User: Which surface does this minibinder cover on its target, a DUF1318 domain-containing protein?

Target: MKKFIQTTLMAAIITGFAIGSAFAMDLSSAKSSGLIGEKPNGLVEATLPNPSADITDLVNTTNAGRLDVYKQMADKQAIPLKEVQAIAAQKIYDLAQPGEFLMKNGKWVKK

Starting binder: DKRKKRIKKIQIIFDVLLLLIEEKIRTAKKKIKKSKGGDKKEVEKLVNELVNQIKDMFNVFLDFVEEELKKD

A model of the two together, with the target as the first chain:
Amino acid sequence: MKKFIQTTLMAAIITGFAIGSAFAMDLSSAKSSGLIGEKPNGLVEATLPNPSADITDLVNTTNAGRLDVYKQMADKQAIPLKEVQAIAAQKIYDLAQPGEFLMKNGKWVKK
Amino acid sequence: DKRKKRIKKIQIIFDVLLLLIEEKIRTAKKKIKKSKGGDKKEVEKLVNELVNQIKDMFNVFLDFVEEELKKD
């Protein structure tokens, strides 16, 4: 009985590894590859037209999470949401790694 | 009045830093999961990268706080 359970668990882990080897792109990889860039409103955007479903999902998920936090900050400090977003964007731009895309004056600029 | 505005700005930037650290941690968790969890060297590499990224982010924050303190 224990050996059957262990074999089933190992098969599930191996199957999960094989499925996990089919990539869902993470945010850091998408940014370093130039597929997602940072915007002056503290949100991200795909850098190319007609992005893949994976990039679209990543953008939407990242922005939803960021906006939730920005709204909580704005409420806590009693300041406009847009001001929080601008402060966040400035720090995000400061922290961006060389080669990552930042939107400046409506154009994508590589750091 | 001026002091209160600076404290609010510092608090916002600290919370922004925590947000960005959380994003880095989620990314590292995804990469560790994709490394199949059994490759000790790959996991150690990903953890060291995460720690270095967090250190860099705290240094940027500390530089900001120092700049704000000079505005007196």

Expert: It covers a mostly helical surface. The binder's first helix runs from target Gln77, across nonpolar residues such as Met73, Ile87 and Ala88, past Arg66, to a loop carrying Ala24 and Asp26. Its second helix rests against target Leu95. All the structures and binding effects here come from computation rather than measurement.

User: What happens to binding when the binder carries Lys8 to Tyr, Ile12 to Arg and Leu20 to Thr?

Expert: Predicted binding deteriorates. Originally, Lys8 hydrogen-bonds to the backbone of target Gln77, Ile12 nestles among target Gln77, Ile79, Val84 and Ile87, and Leu20 meets target Ile92. The variant cannot be placed reliably. A charge in that largely nonpolar patch may hurt, but no single substitution can be blamed.

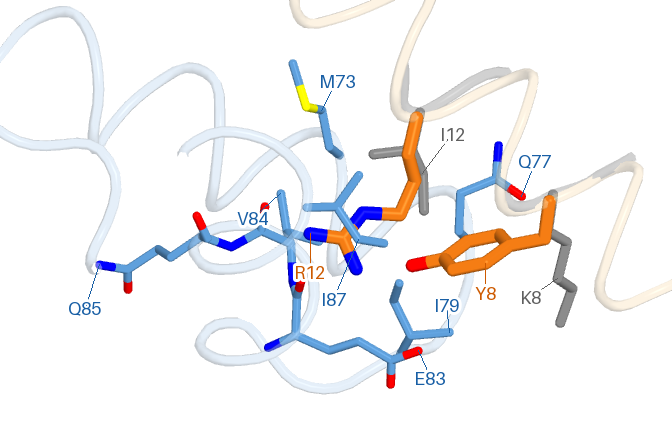
Binder Ile12 to Arg and Lys8 to Tyr near target Gln77, Ile79 and Ile87, with old side chains gray, new ones orange and target residues blue. Dashes in these pictures mark polar contacts in a single prediction; the text follows the consensus of the predictions, so the two can differ.

User: Would swapping the working design for the Glu23 to Arg variant improve our hit?

Expert: No, a predicted setback. Glu23 forms a salt bridge with target Arg66. Arginine would set two positive charges together, which may be why no dependable arrangement emerges.

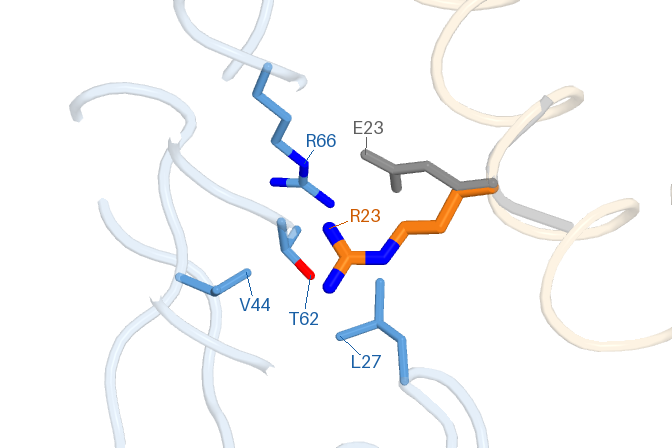
Binder Glu23 to Arg beside target Leu27, Thr62 and Arg66.

User: In which direction do Ile12 to His, Val16 to Pro, Lys30 to Trp and Lys31 to Arg push binding?

Expert: Downward, by prediction, with the binder's placement uncertain. Val16 normally lies against target Met73 and Ala88, Lys30 leans on target Asp26, and Lys31 only grazes that area. Proline could distort the helix and histidine could spoil Ile12's nonpolar fit, though this trial cannot separate the effects.

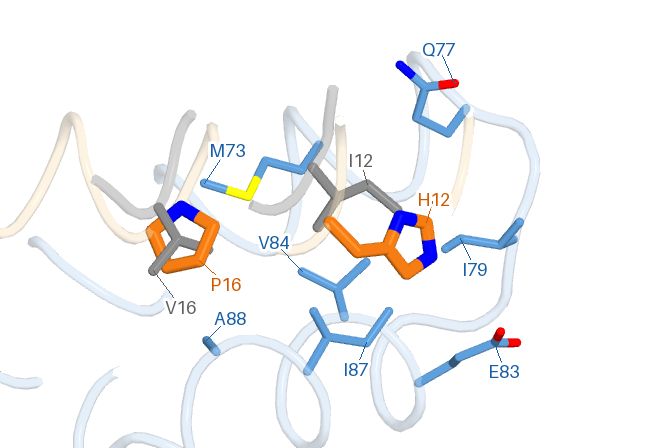
Binder Ile12 to His and Val16 to Pro near target Met73, Ile87 and Ala88.

User: Is binding better after Val16 to Trp, Thr27 to Gln and Lys31 to Leu, or not?

Expert: Not. It's computed to be worse, and the new contacts are unresolved. Tryptophan may overfill valine's space by target Met73 and Ala88, or glutamine may crowd target Asp26 and Ser28, where Thr27 sits.

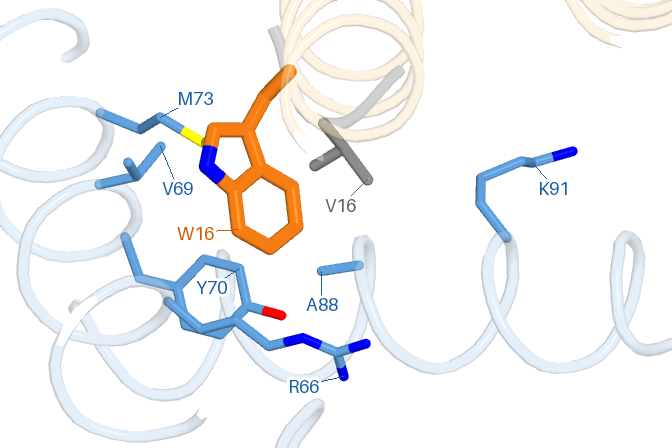
Binder Val16 to Trp among target Tyr70, Met73 and Ala88.

User: What happens with Leu20 to Trp alone?

Expert: Modelled binding deteriorates. Leucine fits against target Ile92, whereas the tryptophan variant finds no convincing position. Both side chains are hydrophobic, so size or shape is the likely problem.

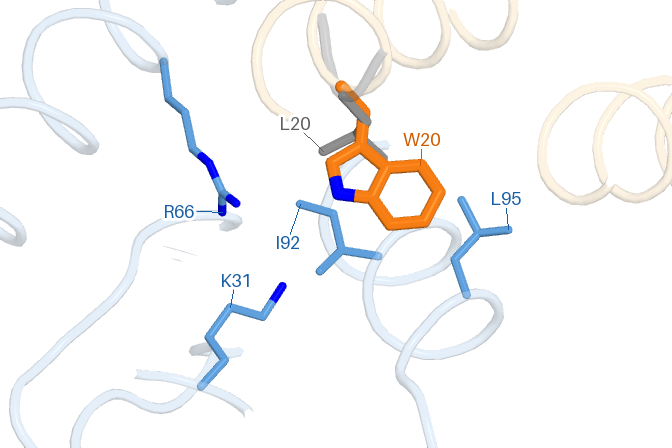
Binder Leu20 to Trp near target Arg66, Ile92 and Leu95.

User: Would the Lys36 to Met variant improve our hit?

Expert: No, it's predicted to be a lateral change. Neither side chain at this binder loop position keeps hold of the target. Elsewhere, binder Lys29, Ile32 and Val51 gain contacts with target Ile19, Phe17 and Met10 respectively, outside the main site and without evident benefit.

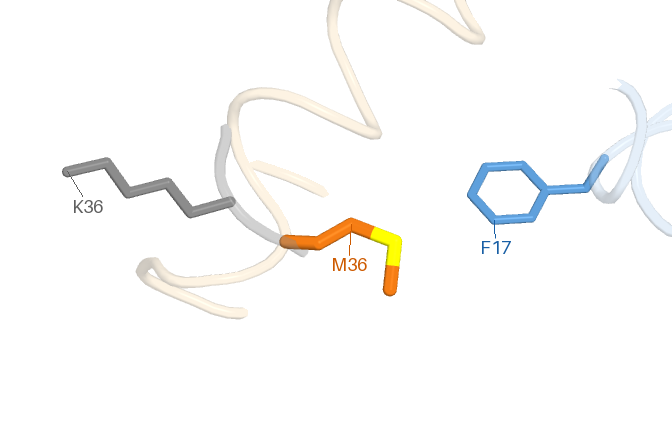
Binder Lys36 to Met with target Phe17.

User: In which direction does Glu23 to Gln push binding?

Expert: Downward, in the prediction, leaving no trustworthy complex. Glutamine keeps roughly glutamate's shape but cannot form the salt bridge with target Arg66. Together with the arginine trial, this suggests that the negative charge itself matters.

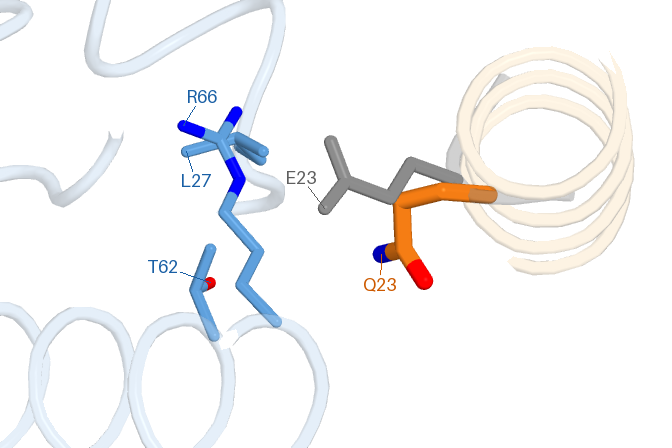
Binder Glu23 to Gln beside target Leu27, Thr62 and Arg66.

User: Is binding better when Asp15 to Met and Leu19 to Trp accompany Glu23 to Gln?

Expert: No, it's expected to be worse. Asp15 ordinarily touches target Met73, and Leu19 lies across target Arg66, Val69 and Tyr70. Where their replacements sit is uncertain, but the added hydrophobic bulk apparently fails to make up for the lost salt bridge.

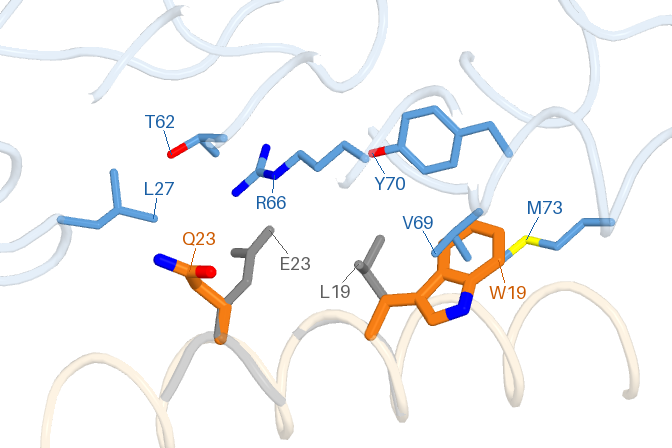
Binder Leu19 to Trp and Glu23 to Gln near target Arg66, Val69 and Tyr70.

User: What happens when the binder carries Lys34 to Arg?

Expert: Predicted binding improves. Lysine's hydrogen bond to the backbone of target Ala24 gives way to a salt bridge with target Asp26. Arginine's broad, charged tip pairs well with a carboxylate, plausibly securing this end of the helix. This variant replaces the starting binder as the working design.

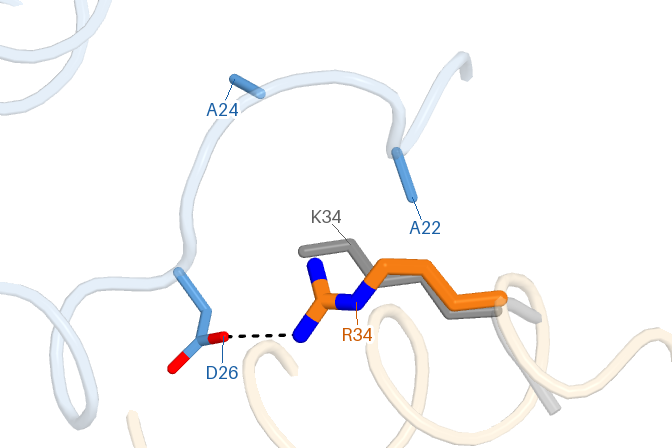
Binder Lys34 to Arg beside target Ala24 and Asp26.

User: Would swapping that design for its Ile12 to Phe variant be an improvement?

Expert: No, a large predicted setback. Isoleucine fits among target Gln77, Val84 and Ile87, while phenylalanine leaves the complex poorly defined. This isolated substitution suggests that the patch needs a compact aliphatic shape as well as hydrophobicity.

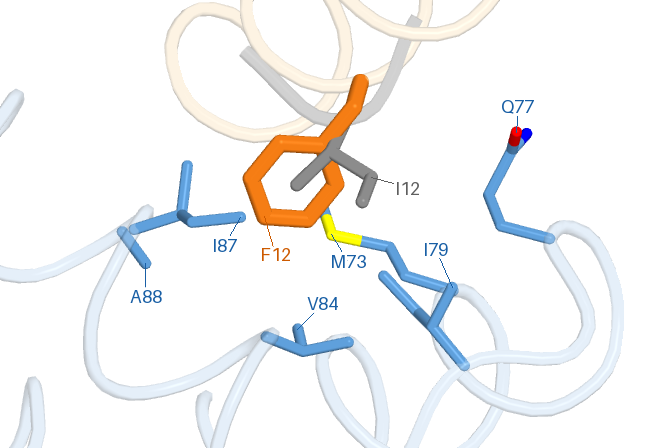
Binder Ile12 to Phe among target Gln77, Val84 and Ile87.

User: In which direction does Lys31 to Glu push binding?

Expert: Downward, as computed. Lysine only brushes target Asp26, Ser28 and Ser29, but glutamate brings a negative charge close to that aspartate, and the binder shifts. Repulsion probably makes even this marginal position costly.

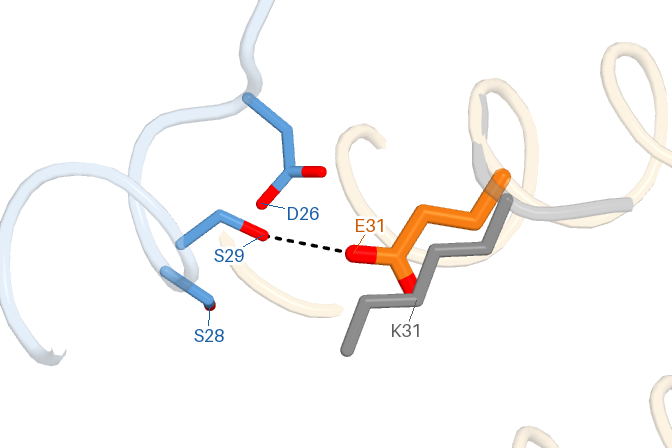
Binder Lys31 to Glu near target Asp26, Ser28 and Ser29.

User: Is binding better after Thr27 to Ser, or not?

Expert: Better, yes, and the predicted gain is large. Threonine simply rests against target Asp26 and Ser28. Serine keeps the Asp26 contact and hydrogen-bonds to the backbones of target Leu27 and Ser28, and to the Ser28 side chain. The binder shifts, bringing its Glu23 against target Leu27 and its Met57 against target Leu95. Losing a methyl group may let the hydroxyl approach more closely. Ser27 joins the working design.

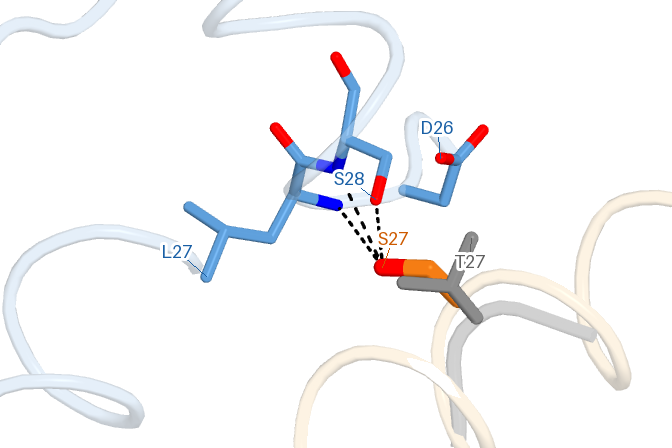
Binder Thr27 to Ser beside target Asp26, Leu27 and Ser28.

User: What happens with Lys8 to Leu, Glu23 to Gln and Arg34 to Glu?

Expert: Modelled binding deteriorates sharply, and no reliable placement remains. The substitutions remove the groups that bond to the backbones of target Gln77 and Ala24 and form salt bridges with target Arg66 and Asp26. Binder Glu34 may also repel that aspartate, though each substitution's share is unknown.

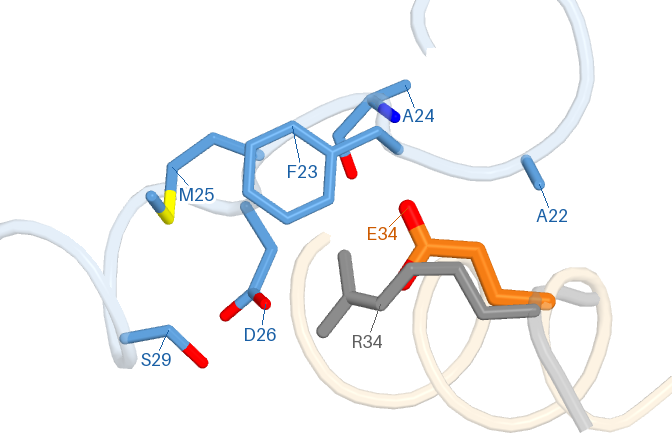
Binder Arg34 to Glu near target Ala24, Met25 and Asp26.

User: Would a variant with Gln11 to Asp, Ile13 to Val, Gln53 to Asp and Met57 to Ile improve our hit?

Expert: Yes, a predicted improvement. Asp11 preserves a hydrogen bond to target Gln77, Val13 loses target Ile87 but retains Lys91, and Ile57 still meets target Leu95. Position 53 has no lasting contact either way. The binder moves, and its Phe64 reaches target Lys91. That contact or the added negative charge might help on this lysine-bearing surface, but the cause is unclear. All four substitutions carry forward.

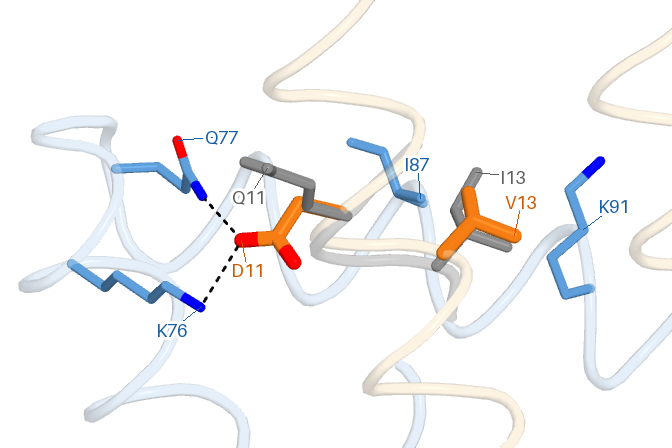
Binder Ile13 to Val and Gln11 to Asp near target Lys76, Gln77, Ile87 and Lys91.

User: In which direction do Val13 to Gln, Lys31 to Trp and Arg34 to His push binding?

Expert: Steeply downward, by prediction. His34 touches target Ala24 but lacks arginine's backbone hydrogen bond there and its salt bridge with target Asp26. Trp31 makes less contact with that aspartate than lysine does. Gln13 stays against target Lys91, while binder Phe64 loses it. New contacts, including a salt bridge from binder Asp15 to target Lys76, do not compensate. Losing arginine is a plausible cause, but is not tested alone.

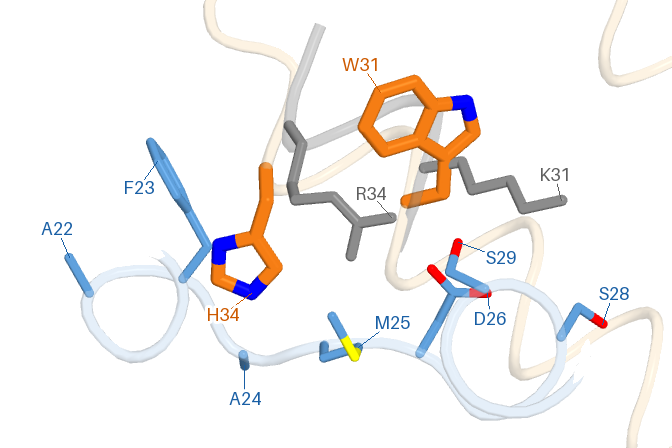
Binder Arg34 to His and Lys31 to Trp near target Ala24 and Asp26.

User: Is binding better after Asp15 to Asn, Val16 to Ile and Val60 to Tyr?

Expert: Better, yes, as modelled. Asn15 stays against target Met73, while Ile16 keeps target Ala88 and trades Met73 for Ile87. On the second helix, Val60 reaches only target Leu95, whereas tyrosine spans Lys91, Asp94 and Leu95 and hydrogen-bonds to Asp94. Its ring and hydroxyl seem suited to this mixed surface, although the gain belongs to the set. All three enter the working design.

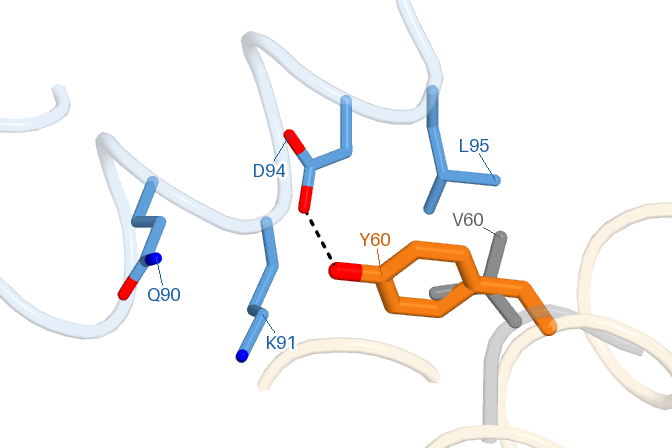
Binder Val60 to Tyr beside target Lys91, Asp94 and Leu95.

User: What happens when the binder carries Arg26 to Leu?

Expert: Predicted binding stays level. Neither side chain at this first-helix position consistently engages the target, so there is probably little to gain or lose. Arginine stays.

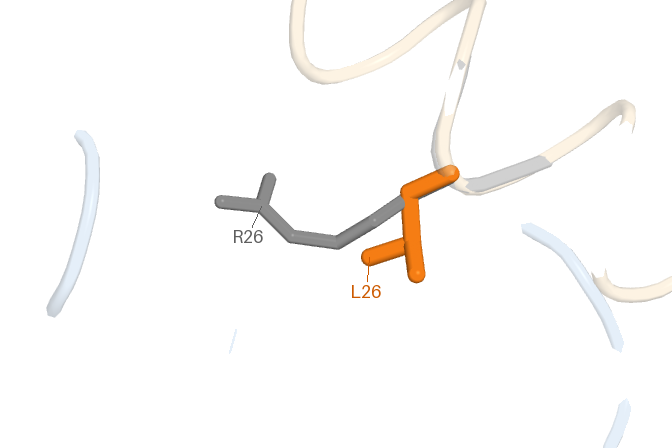
Binder Arg26 to Leu, with no target residue close enough to draw.

User: Would the Ile7 to Leu variant improve on the working design?

Expert: No, it's computed to be a lateral change. These similar side chains sit early in the first helix without a persistent target partner, and isoleucine is retained.

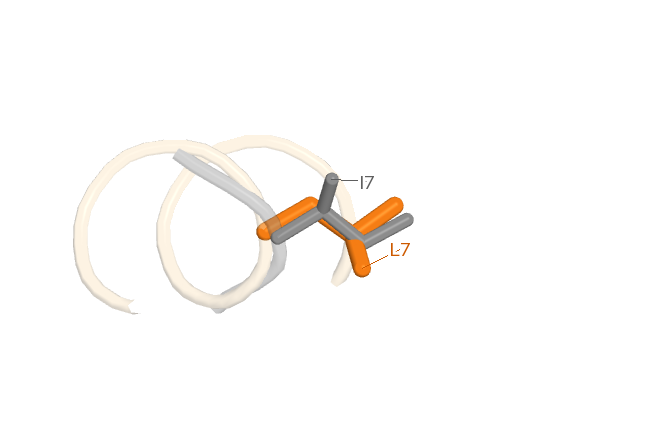
Binder Ile7 to Leu, with no target residue near enough to show.

User: Which design is best overall?

Expert: The working design, whose predicted binding is far better than the starting binder's. It has acquired Asp11, Val13, Asn15, Ile16, Ser27, Arg34, Asp53, Ile57 and Tyr60.

Final binder: DKRKKRIKKIDIVFNILLLLIEEKIRSAKKKIKRSKGGDKKEVEKLVNELVNDIKDIFNYFLDFVEEELKKD

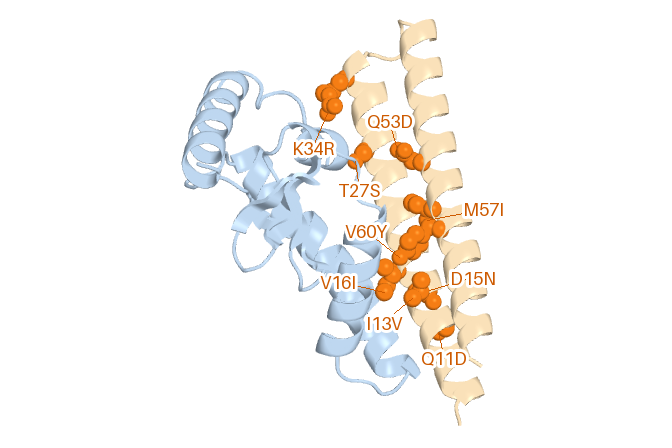
The whole final complex, with the target pale blue, the binder pale orange and side chains that differ from the start as orange spheres.

User: What does this target want from a binder?

Expert: The predictions favor an aliphatic stripe along the first helix, with polar anchors at its ends. Binder Ile12, Ile16, Leu19 and Leu20 cover the surface around target Val69, Tyr70, Ile79, Ile87, Ala88 and Ile92. At one end, binder Lys8 and Asp11 hydrogen-bond to target Gln77, and in the final model Asp11 also pairs with target Lys76.

Single substitutions give the clearest support for the other end: a negative charge at binder 23 facing target Arg66, a small hydroxyl side chain at 27 for target Leu27 and Ser28, and arginine at 34 for target Asp26. On the second helix, Ile57, Tyr60 and Phe64 add nonpolar and aromatic cover around target Lys91, Asp94 and Leu95, though that evidence comes from combined substitutions.

The predictions argue against large rings at binder 12 and 20, neutralizing or reversing Glu23, and an acid at 31 beside target Asp26. Proline or tryptophan at 16, and glutamate or histidine at 34, also look unfavorable, with less certainty because each appears only alongside other substitutions.